# Mutations in a nanobody directed at a viral NADAR domain

A binder at this site has to cover nonpolar side chains while accommodating the charged and polar groups beside them. The target is a NADAR domain-containing protein from a viral metagenome, and the sequence used may be a single domain of it. Helical residues I96, L97, A99 and L100 provide a hydrophobic surface, with the acidic loop residue D94 nearby. The stretch from E10 to E14 presents charged side chains and backbone groups, and a further loop runs from H19 to P22.

Target sequence: MAIAFSSKTEAYKEFSNFHPSPIVIDGISYRTVEHFFQSQKFPTSPELQAKIRDAPTPVGAKRMGKRPSPHFRADWDQVKEEIMLKGLKAKFQDPILAALLKSTGTAFLQEASPWDSYWGTGKGCGRNRMGILLMQVRTGLNV

Starting nanobody: DVQLVESGGGLVQPGGSLRLSCAASESITSGNILAWYRQGPGEQRELVAVIFGGDKTVYADSVKGRFTISRDNAKNMVYLLMSNLRPEDTAVYYCNRYRFGPWGQGTQVTVSS

Structure prediction before any mutation:
Amino acid sequence: MAIAFSSKTEAYKEFSNFHPSPIVIDGISYRTVEHFFQSQKFPTSPELQAKIRDAPTPVGAKRMGKRPSPHFRADWDQVKEEIMLKGLKAKFQDPILAALLKSTGTAFLQEASPWDSYWGTGKGCGRNRMGILLMQVRTGLNV
Amino acid sequence: DVQLVESGGGLVQPGGSLRLSCAASESITSGNILAWYRQGPGEQRELVAVIFGGDKTVYADSVKGRFTISRDNAKNMVYLLMSNLRPEDTAVYYCNRYRFGPWGQGTQVTVSS
Repeated sequence: MAIAFSSKTEAYKEFSNFHPSPIVIDGISYRTVEHFFQSQKFPTSPELQAKIRDAPTPVGAKRMGKRPSPHFRADWDQVKEEIMLKGLKAKFQDPILAALLKSTGTAFLQEASPWDSYWGTGKGCGRNRMGILLMQVRTGLNV
Repeated sequence: DVQLVESGGGLVQPGGSLRLSCAASESITSGNILAWYRQGPGEQRELVAVIFGGDKTVYADSVKGRFTISRDNAKNMVYLLMSNLRPEDTAVYYCNRYRFGPWGQGTQVTVSS
């Protein structure tokens, strides 16, 4: 069984990084995993991190994170999955979201994002790294 | 500013049934996580049932098989159908949007012989 999710699906949209899921990481609050993820691109600029953190929407946070900046960390491609996993682990510490994730059993999880072949399935052949990380988090909840 | 108003509580005998209702002040039931909580005398408020955006439901173990959460997005309503009620289900029941305050006044359910 496979479960496809996105911010736009009725079922399992709660798995999207855009879902309103306040998290606290290292004493700092974020409105969504997306806000956290994008802010971590700029560790040497607290000002830019704060602007991203305070973005009214996760779309806005994503747009700010994609803007060229001299503060963009050079090692992003090496650390982005570790950072994503940290955000997801914090999100699914919430008992209600954890219960939803556990309820998927052993189903294969896919982020249905036609424009993202790294995190999502893209046009069918994407790496689905978001789904794989979610399944890793799910395994940790069943222990 | 969203308000959720609970109703439908009352006094019932063990084994009885009640249907609780939760009216939302605006259209927030579609696609959102909505939950019923309860707080017994001298107890902490605890989660009872959750309905997720795609209508997946999850229940506390103490009520699984006896309670059913549902919603009607056209009416901005959330429901809790409680069956086979027990004295330990006595509590004030609250509806809320997940992680959203403030709490309503709740609706009292009393299960007593």

Residues are numbered sequentially along each chain, without an antibody numbering scheme. All structures, and every gain, loss or tie described here, come from computation rather than measurement.

In the starting model, the binder's CDR2 supplies much of the interface. Its V50, F52, K56 and V58 lie against the target's hydrophobic surface, while the backbones of G53 and G54 hydrogen-bond to target E14 and E10. Binder G31 and I33 in CDR1, L47 in the framework, and Y98 and R99 in CDR3 make the other contacts. Each mutant is built from the best design so far and compared with it.

## R to E at position 99

Changing R to E at position 99, in CDR3, makes predicted affinity fall. The binder's arginine rests against target P22, whereas the glutamate only grazes P20. The shorter side chain probably covers this loop less well, and its negative charge may be unwelcome in the neighborhood of target D94. The starting design is retained.

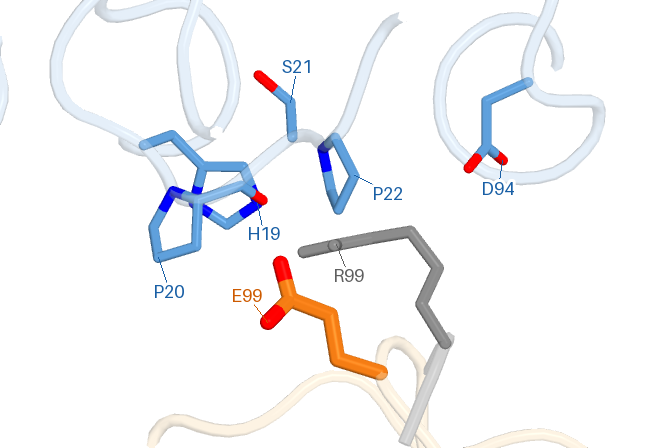
R to E at binder position 99 is shown near target H19, P20, S21, P22 and D94, with the old side chain gray, the new one orange and target residues blue. Each close-up shows one of several predicted models, with close polar atoms joined by dashes; the text goes by what most predictions agree on, which may be fewer bonds.

## G to D at position 31, V to L at position 50 and F to Y at position 52

This mutant combines G to D at position 31 in CDR1 with V to L at position 50 and F to Y at position 52 in CDR2. It comes out far behind in the prediction. Originally, the backbone of binder G31 hydrogen-bonds to target K13, V50 touches I96, and F52 lies against E14, I96 and L100. The mutant cannot be placed reliably on the target, so its contacts are unknown. This result alone cannot assign blame, and none of the mutations is kept.

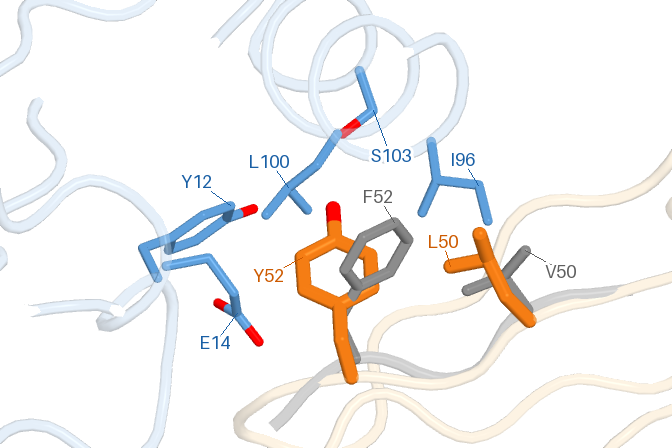
V to L at position 50 and F to Y at position 52 are overlaid on the earlier design's pose, near target Y12, E14, I96, L100 and S103.

## I to Y at position 33

The predicted effect of I to Y at position 33, in CDR1, is strongly negative. The binder's isoleucine sits against target E14, but with tyrosine no dependable binding pose emerges. A long, rigid ring may not fit the space that a compact aliphatic side chain occupies. Isoleucine stays.

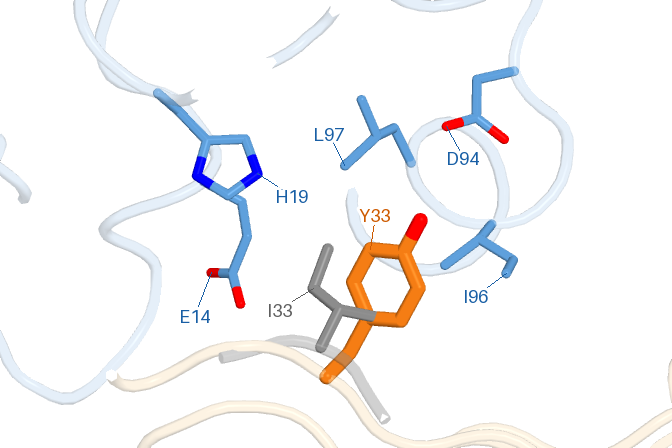
I to Y at position 33 is shown with target E14, H19, D94, I96 and L97.

## F to Y at position 52

With F to Y at position 52 as the only mutation, predicted affinity rises. The ring keeps its contacts with target E14, I96 and L100, and the tyrosine adds hydrogen bonds to the backbone of I96 and L100. The likely advantage is that it preserves the nonpolar packing while engaging polar groups in the same helix.

This mutant becomes the best design so far. It also suggests that the earlier combination suffered from D31, L50 or an interplay among its mutations, since Y52 alone is favorable.

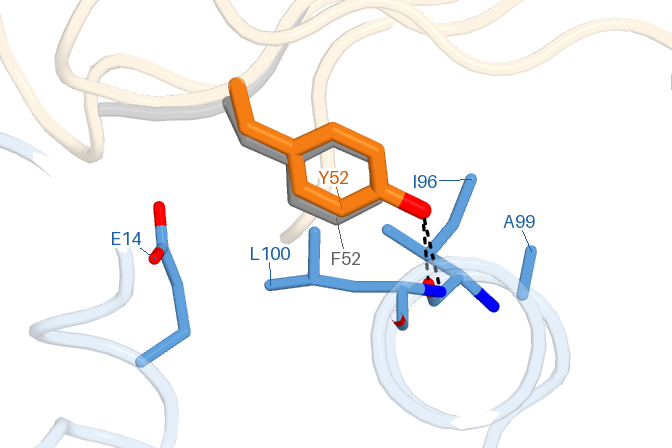
F to Y at position 52 is shown with target E14, I96, A99 and L100.

## I to L at position 33, V to I at position 50 and Y to F at position 52

Together, I to L at position 33, V to I at position 50 and Y to F at position 52 score far below the best design so far. The binder shifts on the target. Its residue 33, which touches both E14 and I96 in the Y52 design, now touches only E14, while residue 50 remains on I96. F52 still lies against I96 and L100 but loses the backbone hydrogen bonds and the contact with E14.

Binder Y98 gains a hydrogen bond to target D94, and R99 a salt bridge to it, which evidently do not compensate. Undoing the favorable tyrosine probably contributes, although the separate effects are unresolved. The mutant is set aside.

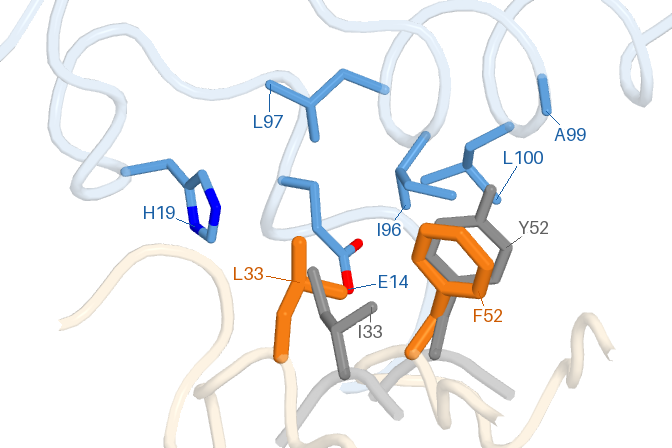
I to L at position 33 and Y to F at position 52 are shown with target E14, H19, I96, L97, A99 and L100.

## Y to I at position 52

Replacing Y with I at position 52 leaves predicted affinity about level. Isoleucine gives up the tyrosine's hydrogen bonds and its contact with target E14, and nestles against I96, A99 and L100 in a shifted pose. Binder L47 leaves I96, and G53 loses its hydrogen bond to E14. In exchange, binder G31 forms a backbone hydrogen bond with target Y12 and V2 reaches E10, although binder E26 also approaches the like charge of E10.

These gains and losses appear to cancel, so a hydrophobic residue without a hydroxyl can serve in a different arrangement. Y52 is retained.

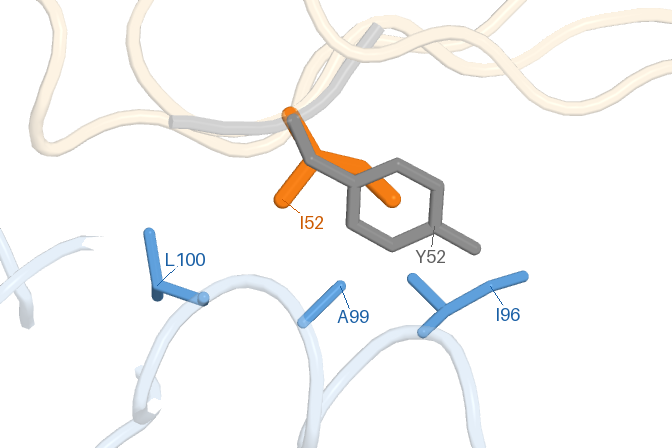
Y to I at position 52 is shown near target I96, A99 and L100, with the old binder superposed on the new pose.

## V to W at position 50

Predicted affinity falls steeply when V becomes W at position 50. The binder's valine contacts target I96, whereas the tryptophan mutant yields no trustworthy pose. Both side chains are hydrophobic, so size is the likelier problem: an indole may hold the binder away from the helix. Valine is kept.

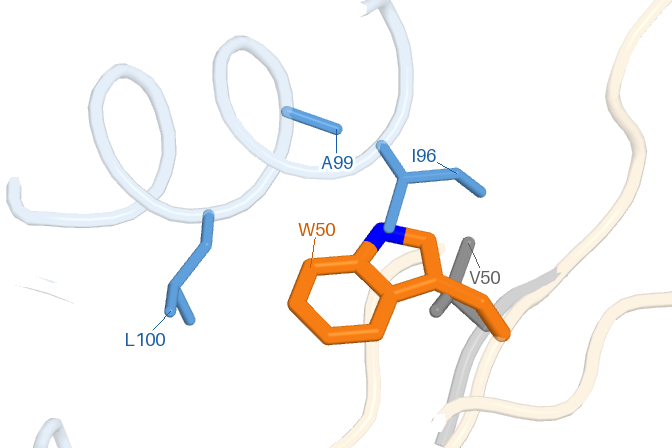
V to W at position 50 is overlaid on the earlier design's pose, beside target I96, A99 and L100.

## V to E at position 58

The mutant with V to E at position 58, in CDR2, lands well behind in the prediction. Binder V58 lies against the methyl group of target A99, and with glutamate the model settles on no convincing complex. Placing a carboxylate against this nonpolar spot would probably cost hydration with little in return. The mutation is dropped.

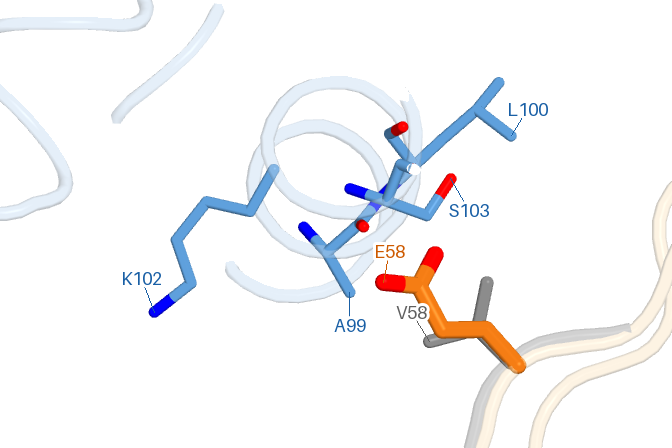
V to E at position 58 is overlaid on the earlier design's pose, beside target A99, L100, K102 and S103.

## G to S at position 53

For G to S at position 53, in CDR2, the predicted effect is positive. The binder's glycine offers only a backbone hydrogen bond to target E14. Serine keeps it, adds side-chain hydrogen bonds to E14 and to the backbone of Y12 and K13, and rests against K13. A small hydroxyl-bearing side chain seems well matched to this cluster of polar groups where a loop enters a helix. The best design so far now carries Y52 and S53.

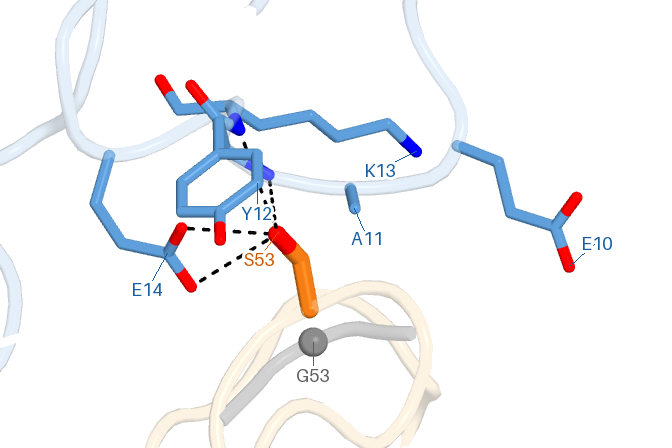
G to S at position 53 is shown with target E10, A11, Y12, K13 and E14.

## S to L at position 53, K to V at position 56 and Y to F at position 98

Combining S to L at position 53, K to V at position 56 and Y to F at position 98 produces a large fall in predicted affinity. Beforehand, binder S53 hydrogen-bonds with target Y12, K13 and E14, K56 touches L100, and Y98 spreads over H19, S21, D94, I96 and L97. Afterward, the binder has no reliable placement. Leucine cannot reproduce the serine's side-chain hydrogen bonds, which is a plausible cause, but either of the other mutations could contribute. All are discarded.

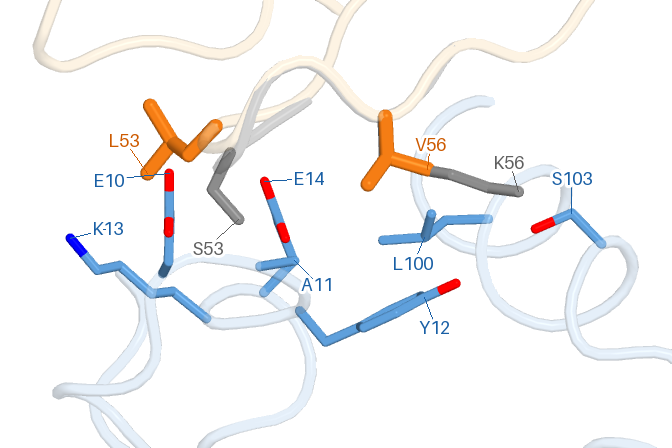
S to L at position 53 and K to V at position 56 are overlaid on the earlier design's pose, near target E10 to E14, L100 and S103.

## K to I at position 56

K to I at position 56, in CDR2, scores about even with the best design so far. The binder's lysine touches target L100, and isoleucine extends this contact to A11 and Y12. Elsewhere, binder Y98 gains a hydrogen bond to D94 and loses contact with S21. The broader packing brings no clear predicted benefit, which suggests that the position tolerates either side chain. K56 remains in place.

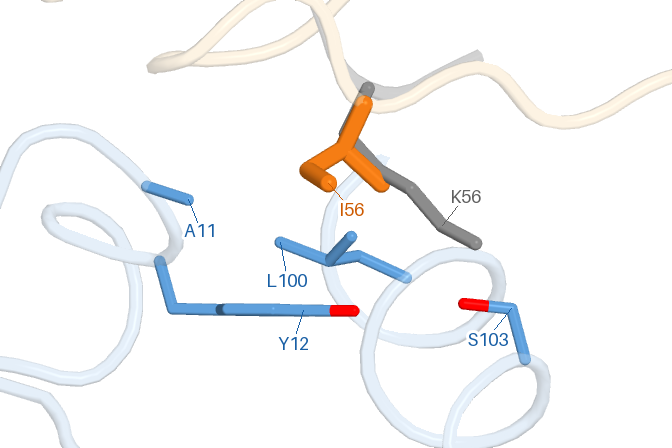
K to I at position 56 is shown with target A11, Y12, L100 and S103.

## Y to N at position 52

After Y to N at position 52, the design comes out behind in the prediction. Asparagine hydrogen-bonds to target E14 and still touches L100, but loses I96 and the tyrosine's bonds to the helix backbone. Neighboring binder S53 gives up its interactions with Y12 and K13 and gains a hydrogen bond to E10. Binder A35 and V50 pick up contacts with I96 and L100, respectively.

Since isoleucine ties with tyrosine here, the shortfall probably reflects reduced nonpolar coverage and the disturbance of S53, more than the missing ring itself. Tyrosine stays.

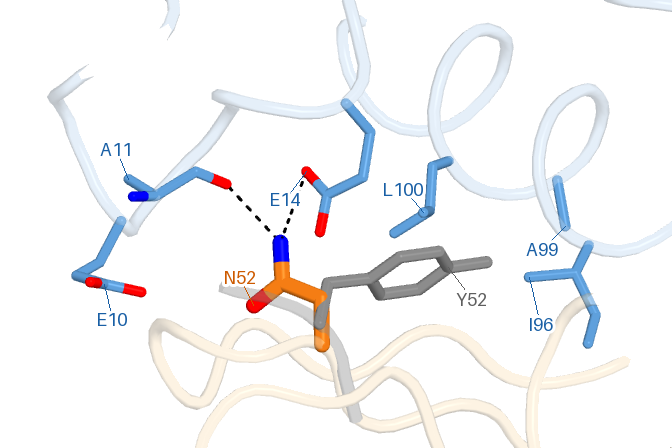
Y to N at position 52 is shown with target E10, A11, E14, I96, A99 and L100.

## G to A at position 101

The predicted effect of G to A at position 101, in CDR3, is essentially neutral. Neither residue makes persistent contact with the target, consistent with a methyl group added outside the interface. The best design so far is unchanged.

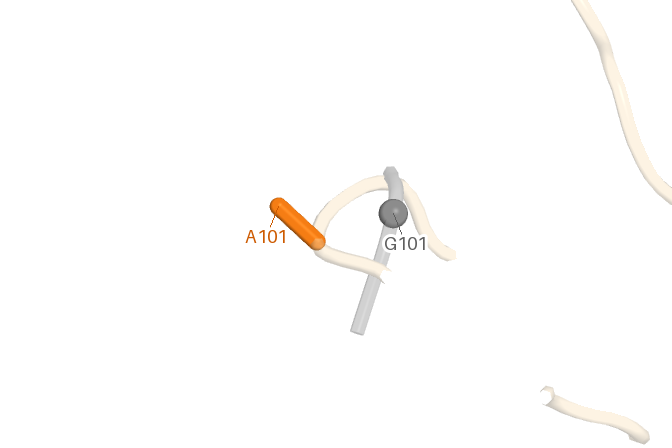
G to A at position 101 is shown, with no target residue close enough to be drawn.

## A to S at position 35, K to I at position 56 and G to A at position 101

A mutant carrying A to S at position 35 in CDR1, K to I at position 56 and G to A at position 101 comes out ahead in the prediction. Binder A35 only brushes target I96, and S35 has no lasting target contact, nor does A101. I56 again touches A11, Y12 and L100, while Y98 again trades its contact with S21 for a hydrogen bond to D94.

The contacts do not explain the gain, because I56 alone produces much the same pattern with no clear effect. A101 alone is also neutral. S35 may act within the binder or in concert with the others, but it is not tested separately. All three mutations are carried forward.

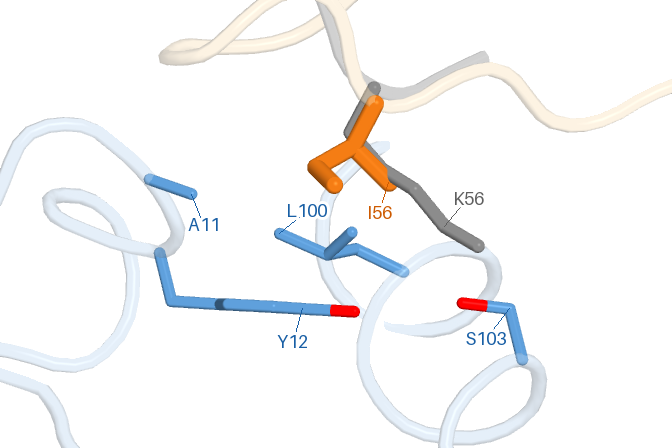
K to I at position 56 in the combined mutant is shown with target A11, Y12, L100 and S103.

## S to V at position 53

With S to V at position 53, predicted affinity falls sharply. Binder S53 hydrogen-bonds with target Y12, K13 and E14, whereas the valine mutant has no credible pose. Glycine also lacks a hydroxyl yet supports a modelled complex, so lost hydrogen bonds are unlikely to be the whole explanation. Valine's branched, nonpolar side chain probably crowds the target backbone as well. Serine is retained.

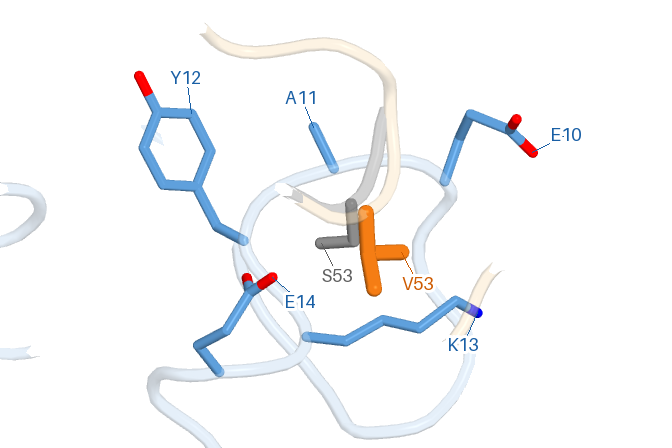
S to V at position 53 is overlaid on the earlier design's pose, beside target E10, A11, Y12, K13 and E14.

## The resulting design

The best design overall carries A to S at position 35, F to Y at position 52, G to S at position 53, K to I at position 56 and G to A at position 101. In the prediction it scores far above the starting nanobody, and its interface is modelled with confidence.

Final sequence: DVQLVESGGGLVQPGGSLRLSCAASESITSGNILSWYRQGPGEQRELVAVIYSGDITVYADSVKGRFTISRDNAKNMVYLLMSNLRPEDTAVYYCNRYRFAPWGQGTQVTVSS

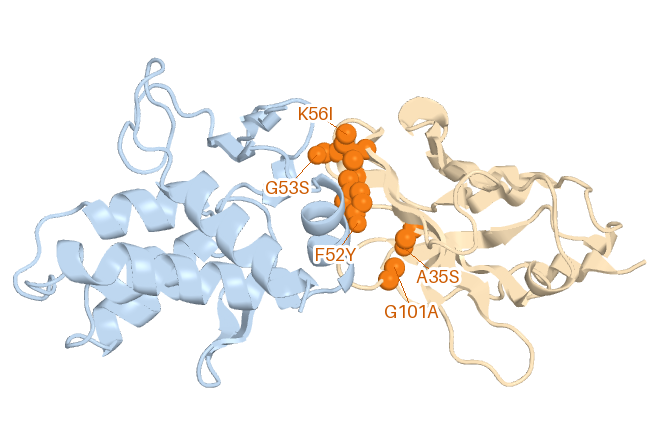
The whole final complex is shown with the target pale blue, the binder pale orange and the side chains that differ from the start as orange spheres.

## What this target asks of a binder

The predictions favor nonpolar coverage of target I96, A99 and L100, joined to hydrogen bonding along E10 to E14. Binder position 52 links these regions. Tyrosine there supplies both packing and backbone hydrogen bonds, and isoleucine does about as well in a shifted pose. Position 53 favors serine, small and polar, beside the backbone hydrogen bond from binder G54 to target E10.

Aliphatic side chains at binder positions 33, 47, 50 and 58 complete the hydrophobic contact, and Y98 covers target H19, I96 and L97 while bonding to D94. Arginine is preferred to glutamate at position 99. Positions 56 and 101 tolerate the mutations tried, and I56 and A101 improve the prediction only in combination with S35.

The predictions argue against large aromatic residues at binder positions 33 and 50, glutamate at 58 or 99, asparagine at 52, and branched hydrophobic side chains at 53.